Nanobody replacements against a cupin domain-containing protein

The target was a cupin domain-containing protein from Alphaproteobacteria: MAKVIRVSDKSDIQEAPGLDAVAELGIEYGVLAEMPARGLSFAKGRVPSGGTVPMHAGPGDYALFVTAGSGFLTLYNAEGAETDRLRYAPGDLILFPPNSQHGWINDAETDFEWFGVDIAAG

The starting nanobody, numbered sequentially along its chain, was: QVQLVESGGGLVQAGGSLRLSCAASGFTVGEYVMAWYRQAPGKEREWVAAILDPNGNIKYADSVKGRFTISRDNAKNTVYLQMNSLKPEDTAVYYCYVLIGRRYWGQGTQVTVSA

This is the structural model for those sequences.
Amino acid sequence: MAKVIRVSDKSDIQEAPGLDAVAELGIEYGVLAEMPARGLSFAKGRVPSGGTVPMHAGPGDYALFVTAGSGFLTLYNAEGAETDRLRYAPGDLILFPPNSQHGWINDAETDFEWFGVDIAAG
Amino acid sequence: QVQLVESGGGLVQAGGSLRLSCAASGFTVGEYVMAWYRQAPGKEREWVAAILDPNGNIKYADSVKGRFTISRDNAKNTVYLQMNSLKPEDTAVYYCYVLIGRRYWGQGTQVTVSA
């Protein structure tokens, strides 16, 4: 049966039991849906106003659609030094190939929010 | 299947040390964000330490910085938490964790620090 999940409603992150702060990254994160047989996980995330997210990476592809807020995507070289800052804004689609080391700077007075699809490695 | 099995917990006097191990299967340690969390009785689970990328970018919670060391051994597919200068407030169940699209947890290992 078809299901409607409201991504942009901030209350949806707080509706999921076990939705937690991911303190090591400084984000709030909640899984919206999964299709495990296809290697797909659908989630929404939030970085509070003034927050930063340190350099991190994962081995899968990740597609991120910005639903609210403006700020910077930070990019890094192999030595872990920041090389670029790319502005993001609502409506942007950001694609992360495997092992894309990145972080975030939310320098705005509003939250940075996104919808994302994690595509399992393999 | 993703599995995390913690070991190395126990009873120790304040000022002592313990080393926790987290044996992983179903994924390659070193490719993912991995962390240790802990939960004391009556409290919410709190973050302790993390390895954030394949290059070994590491962060600690302020309460354990300088006393705890997270490390990994990729050949054994295992993550460690070396806990030194233990205090009674470090008493908790310690959980290993990996972030793979979602968060996966081990069963936990009890650490008890007596005064």
């Amino acid at each position: 049966m078809a299901k409607v999940i409201r991504v942009s409603d901030k209350s949806d992150i707080q509706e999921a039991p076990g939705l937690d702060a991911v303190a090591e990254l400084g984000i709030e994160y909640g899984v919206l849906a999964e299709m495990p047989a296809r290697g797909l996980s659908f989630a929404k995330g939030r970085v509070p106003s003034g927050g930063t997210v340190p350099m991190h990476a994962g081995p899968g592809d990740y597609a991120l659609f910005v639903t609210a807020g403006s700020g910077f995507l930070t990019l890094y070289n192999a030595e872990g030094a920041e090389t670029d800052r790319l502005r993001y804004a609502p409506g942007d689609l950001i694609l992360f190939p495997p092992n894309s080391q990145h972080g975030w700077i939310n320098d705005a007075e509003t939250d940075f929010e996104w919808f994302g699809v994690d595509i399992a490695a393999g | 299947q993703v599995q995390l099995v913690e070991s190395g917990g126990g009873l120790v006097q304040a000022g002592g040390s313990l080393r926790l191990s987290c044996a992983a299967s179903g994924f390659t340690v070193g490719e993912y964000v991995m962390a240790w969390y802990r939960q004391a009785p009556g409290k919410e689970r709190e973050w302790v330490a993390a390895i954030l990328d394949p290059n070994g970018n590491i962060k600690y919670a302020d309460s354990v910085k300088g006393r705890f060391t997270i490390s990994r051994d990729n050949a054994k597919n295992t993550v460690y938490l070396q806990m030194n200068s233990l205090k009674p407030e470090d008493t908790a169940v310690y959980y290993c964790y990996v972030l793979i699209g979602r968060r996966y947890w081990g069963q936990g290992t009890q650490v008890t620090v007596s005064a």

All structures and binding effects here were computed, not measured, and may be mistaken.

Mutant 1 carried p.Tyr97Ala in CDR3, where the tyrosine had packed against target Glu24 and hydrogen-bonded to it. Computed binding went up sharply, and this became the parent sequence. Alanine made no steady contact, but binder Arg103 left target Asp20 and Ala21 for a salt bridge with Glu24. Binder Ala35 also reached Glu24, and the binder's Gly101 backbone gained a hydrogen bond to target Ser41. Removing the ring probably made room for a charged partner.

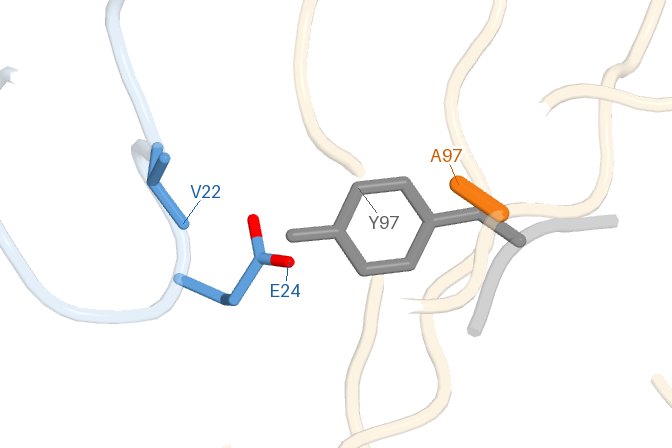
The p.Tyr97Ala site with target Val22 and Glu24, showing the old side chain in gray, the new in orange and target residues in blue. These views use one predicted model apiece and draw its polar contacts as dashes; the description keeps to bonds found in a majority of the models.

Mutant 2 combined p.Tyr32Asp+p.Ile100Arg. In CDR1, Tyr32 had rested on target Pro59; in CDR3, Ile100 had grazed target Asp118. The pair scored above the parent sequence and was carried forward. Aspartate still packed on Pro59, which arginine now brushed. These contacts did not explain the gain, and neither replacement could be credited alone.

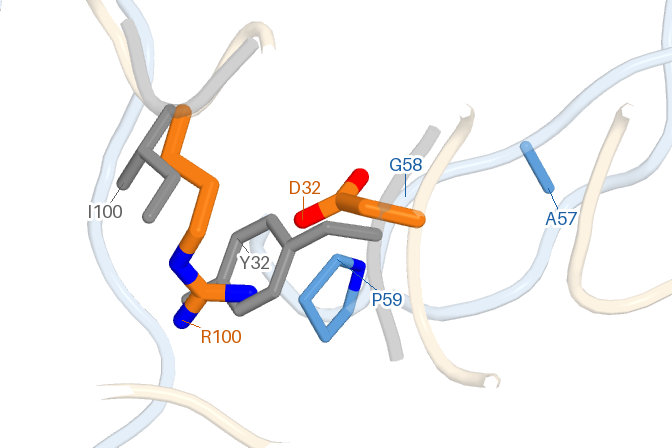
The p.Tyr32Asp+p.Ile100Arg sites with target Ala57, Gly58 and Pro59.

Mutant 3 was p.Pro54Ser+p.Arg100Tyr. The CDR2 proline had packed against target Ala57, while the arginine had lightly touched target Pro59. Together, the replacements were predicted to destabilize the complex greatly. Serine found no steady partner, and tyrosine only skimmed target Pro59 and Ala120. Either a changed loop or the lost charge could have been responsible.

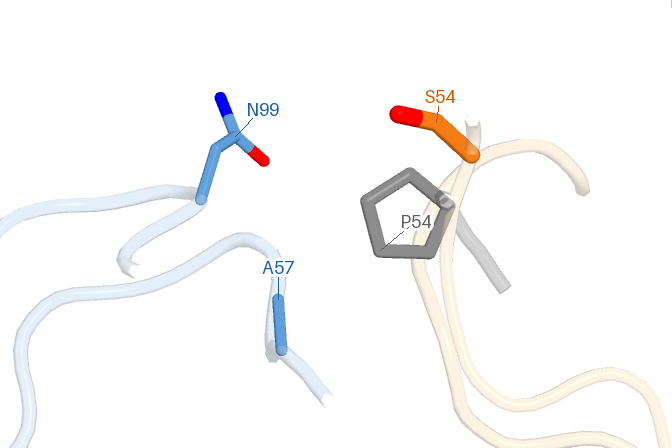
The p.Pro54Ser replacement with target Ala57 and Asn99.

Mutant 4 changed that same proline, beside target Ala57, by itself: p.Pro54Ala. Computed binding went up, giving a new parent sequence. Alanine only grazed target Asn99, but binder Glu31 now packed against and hydrogen-bonded to that residue, and binder Asp53 took over the Ala57 contact. Releasing proline's backbone constraint may have let the neighbors settle in.

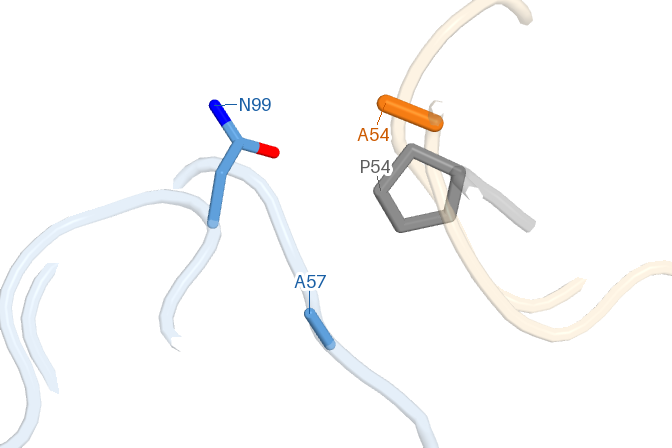
The p.Pro54Ala replacement with target Ala57 and Asn99.

Mutant 5, p.Arg103Ser, altered the CDR3 arginine that lay against target Val22 and paired with Glu24. It scored far below the parent sequence, and no reliable bound arrangement emerged. Serine presumably lacked both the reach and the charge to serve those two residues.

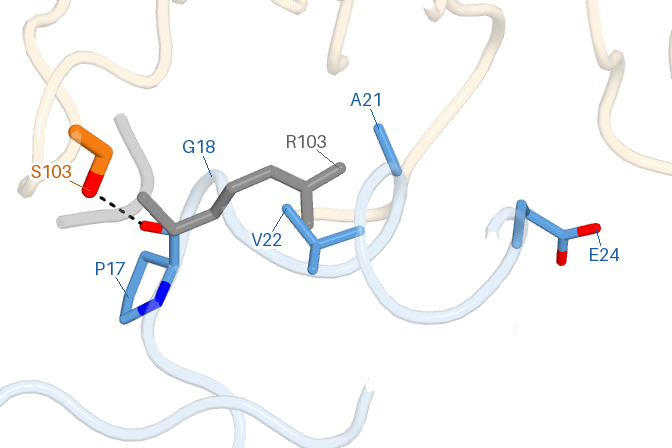
The p.Arg103Ser replacement with nearby target residues, including Val22 and Glu24.

Mutant 6 introduced p.Lys59Arg in CDR2, where lysine had made only glancing contact with target Glu24 and Pro54. Computed binding was about the same, so the parent sequence stayed. Arginine packed on target Pro54, and binder Tyr37 on target Ala23, without evident benefit. The two positive side chains appeared interchangeable.

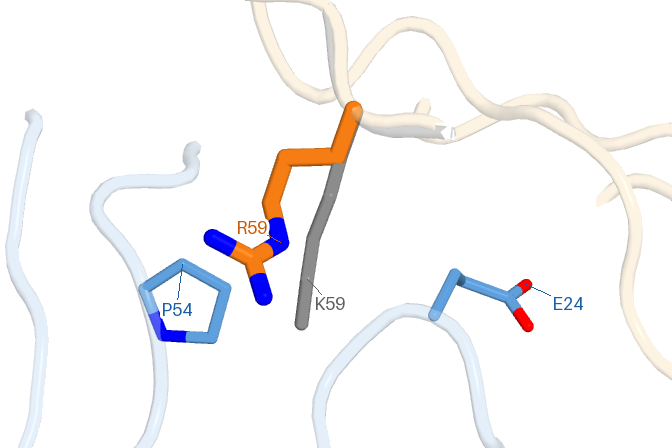
The p.Lys59Arg replacement with target Glu24 and Pro54.

Mutant 7 replaced the same lysine, at the edge of target Glu24 and Pro54, through p.Lys59Met. Computed binding went down steeply, and the nanobody's placement became uncertain. Methionine is similarly long but neutral, so positive charge near this acidic target residue probably mattered more than the faint contacts suggested.

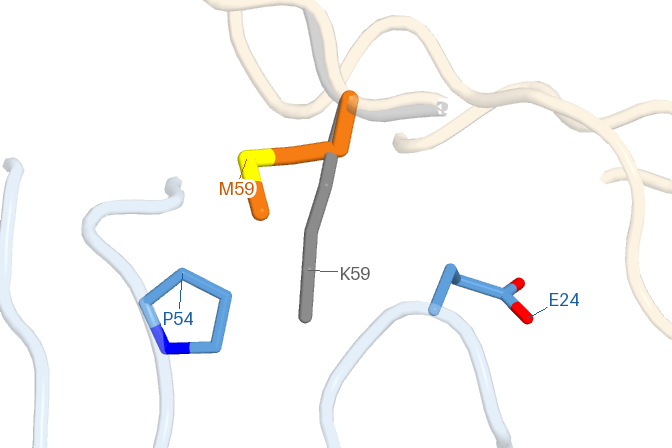
The p.Lys59Met variant laid onto the parent's pose, with target Glu24 and Pro54.

Mutant 8 was p.Asp53Gly in CDR2. The aspartate had packed against target His56, Ala57 and Gln101, hydrogen-bonding to the last. The mutant scored level with the parent sequence and was not adopted. Glycine barely reached Ala57, and binder Asn55 traded its hydrogen bond to Gln101 for packing. Binder Leu52 gained contact with target Leu25, perhaps offsetting the losses.

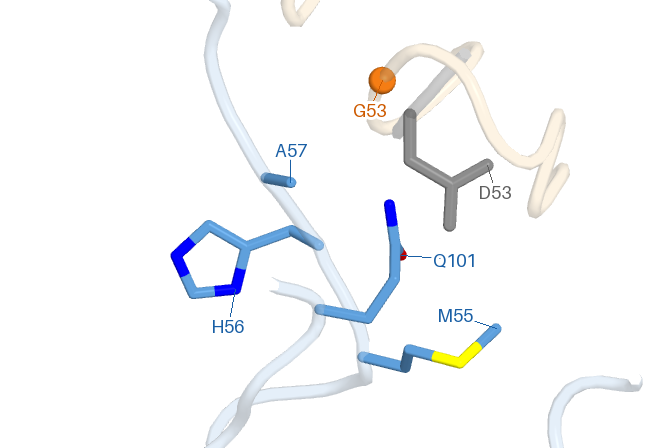
The p.Asp53Gly replacement with target Met55, His56, Ala57 and Gln101.

Mutant 9, p.Arg102Leu, concerned a CDR3 arginine that had formed a salt bridge with target Glu34. A large destabilization of the complex was predicted, with no dependable binding position. Leucine cannot pair with a carboxylate, so the missing salt bridge was the likely cause.

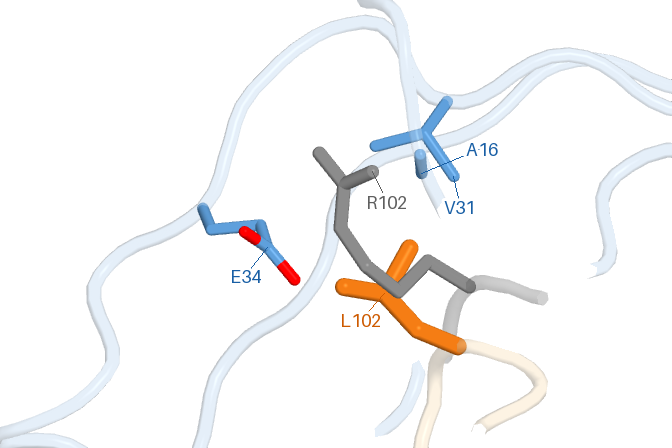
The p.Arg102Leu replacement with target Ala16, Val31 and Glu34.

Mutant 10 lengthened the acid that contacted target His56, Ala57 and Gln101, using p.Asp53Glu. It scored far below the parent sequence. Glutamate packed on target Met55, His56 and Ala57 and kept the hydrogen bond to Gln101. Binder Asn55 lost its own bond to Gln101, but that had also happened harmlessly with glycine. The extra length may have strained the fit.

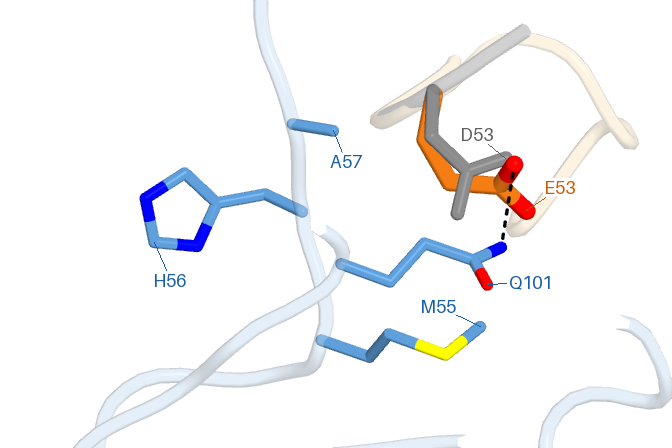
The p.Asp53Glu replacement with target Met55, His56, Ala57 and Gln101.

Mutant 11 carried p.Gly101Asp in CDR3, where the glycine backbone had hydrogen-bonded to target Tyr29, Ser41 and Asp118. Computed binding went down heavily, and the complex could not be modelled with confidence. A side chain probably obstructed this close approach, and a negative one may also have been repelled by Asp118.

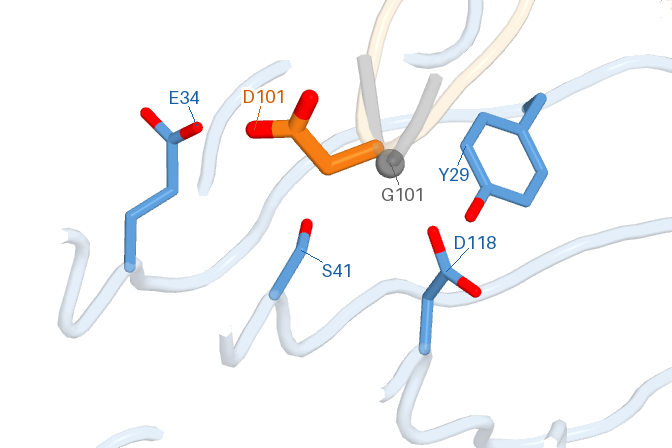
The p.Gly101Asp variant laid onto the parent's pose, with target Tyr29, Glu34, Ser41 and Asp118.

Mutant 12, p.Arg103Tyr, returned to the arginine contacting target Val22 and Glu24. The ring was predicted to destabilize the complex severely, and no convincing pose was found. Since both small serine and large tyrosine had fared poorly, bulk seemed no substitute for a flexible positive side chain.

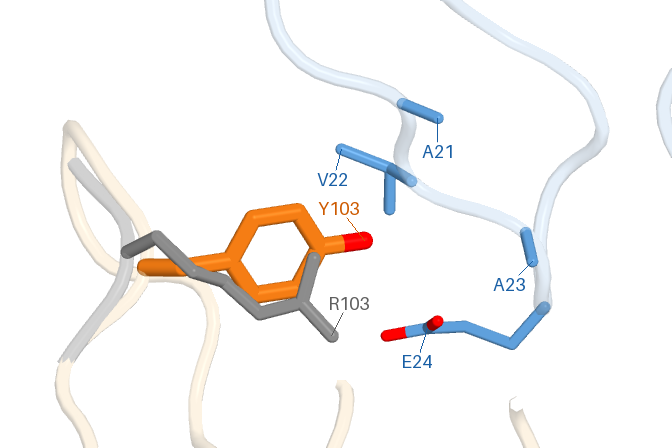
The p.Arg103Tyr variant laid onto the parent's pose, with target Ala21 through Glu24.

Mutant 13 introduced p.Leu52Arg in CDR2. Leucine had nestled against target Glu24, Pro54 and His56, with a backbone-to-backbone hydrogen bond to Ala57. The mutant scored far below the parent sequence and had no well-defined placement. Despite the nearby glutamate, this spot probably suited a compact nonpolar group better than a long charged one.

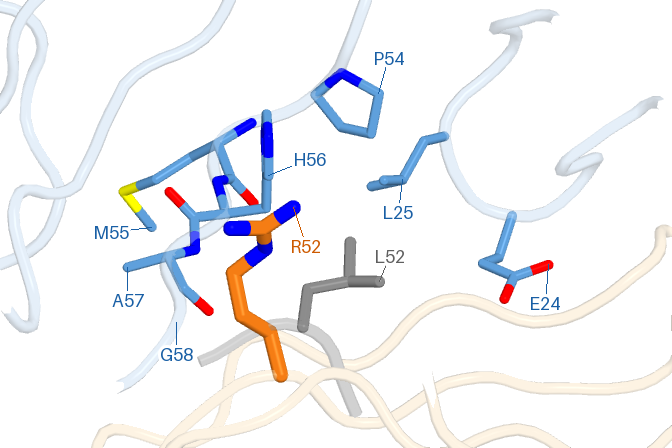
The p.Leu52Arg variant laid onto the parent's pose, with target Glu24, Leu25 and Pro54 through Gly58.

Mutant 14 was p.Ala35Asn, at a CDR1 alanine that had packed against target Glu24. Computed binding went down. Asparagine kept that contact and added a hydrogen bond, but binder Tyr37 stopped packing on Glu24, and binder Glu31 on target Asn99. The new bond apparently did not repay the crowding.

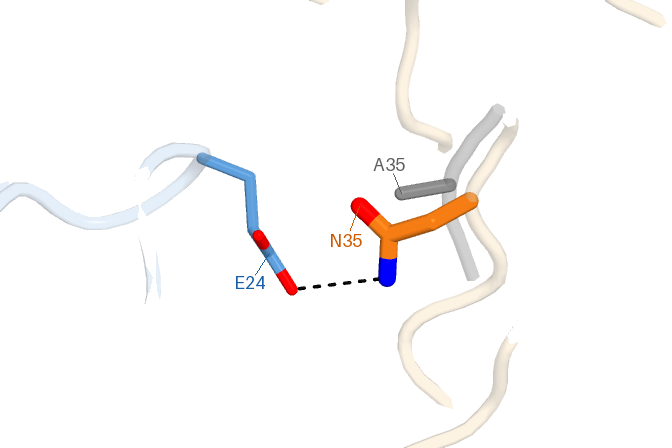
The p.Ala35Asn replacement with target Glu24.

Mutant 15 joined p.Asn57Phe+p.Leu99Phe. In CDR2, Asn57 had packed on target Met55 and hydrogen-bonded to its backbone; in CDR3, Leu99 had leaned on target Tyr29. The pair was predicted to destabilize the complex. Phe57 kept only the packing, while Phe99 touched both target Tyr29 and Val22. Binder Glu31 lost target Asn99, and binder Asp53 lost target His56. The lost hydrogen bonds may have outweighed the added packing, though neither replacement was tested alone.

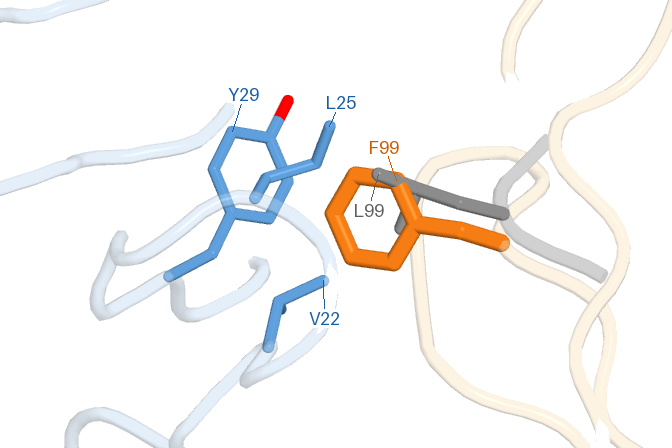
The p.Leu99Phe replacement with target Val22, Leu25 and Tyr29.

Mutant 16, p.Arg103His, again changed the partner of target Val22 and Glu24. It scored below the parent sequence, though less severely than serine or tyrosine had. Histidine kept the Val22 contact and made a hydrogen bond to Glu24 in place of the salt bridge. Binder Leu99 moved from target Tyr29 to Val22, and binder Gly101 lost target Ser41. Shorter and mostly neutral, histidine seemed only a partial stand-in.

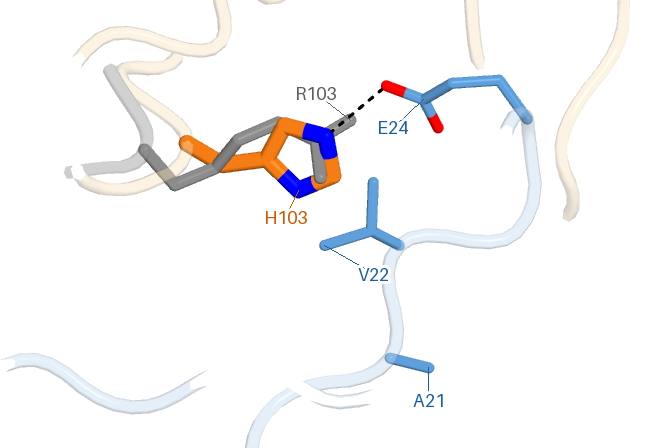
The p.Arg103His replacement with target Ala21, Val22 and Glu24.

The best design was therefore mutant 4, carrying p.Tyr32Asp+p.Pro54Ala+p.Tyr97Ala+p.Ile100Arg. Its interface was modelled confidently, and its computed binding was far above that of the starting nanobody.

Its sequence was: QVQLVESGGGLVQAGGSLRLSCAASGFTVGEDVMAWYRQAPGKEREWVAAILDANGNIKYADSVKGRFTISRDNAKNTVYLQMNSLKPEDTAVYYCAVLRGRRYWGQGTQVTVSA

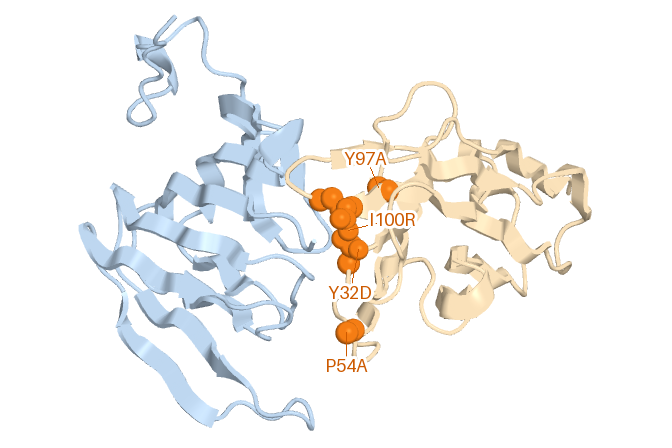
The whole final complex, with the target pale blue, the binder pale orange and side chains differing from the start as orange spheres.

The predictions favored a binder organized around target Glu24, with Arg103 supplying a salt bridge, Tyr37 a hydrogen bond, and Trp47, Ala50 and Leu52 the packing. Nearby, they favored small residues at binder positions 35 and 97 and a positive one at 59. CDR3 was best served by Arg102 opposite target Glu34 and by Gly101, whose backbone met target Tyr29, Ser41 and Asp118. Along the target's Met55 to Ala57 loop, the preferred binder kept the hydrogen bonds from Leu52 and Asn57, with aspartate or glycine at 53 and alanine at 54. The changes to avoid, by these predictions, were removing positive charge at binder 59, 102 or 103, adding charge at 52 or 101, and enlarging the side chains at 35 or 53.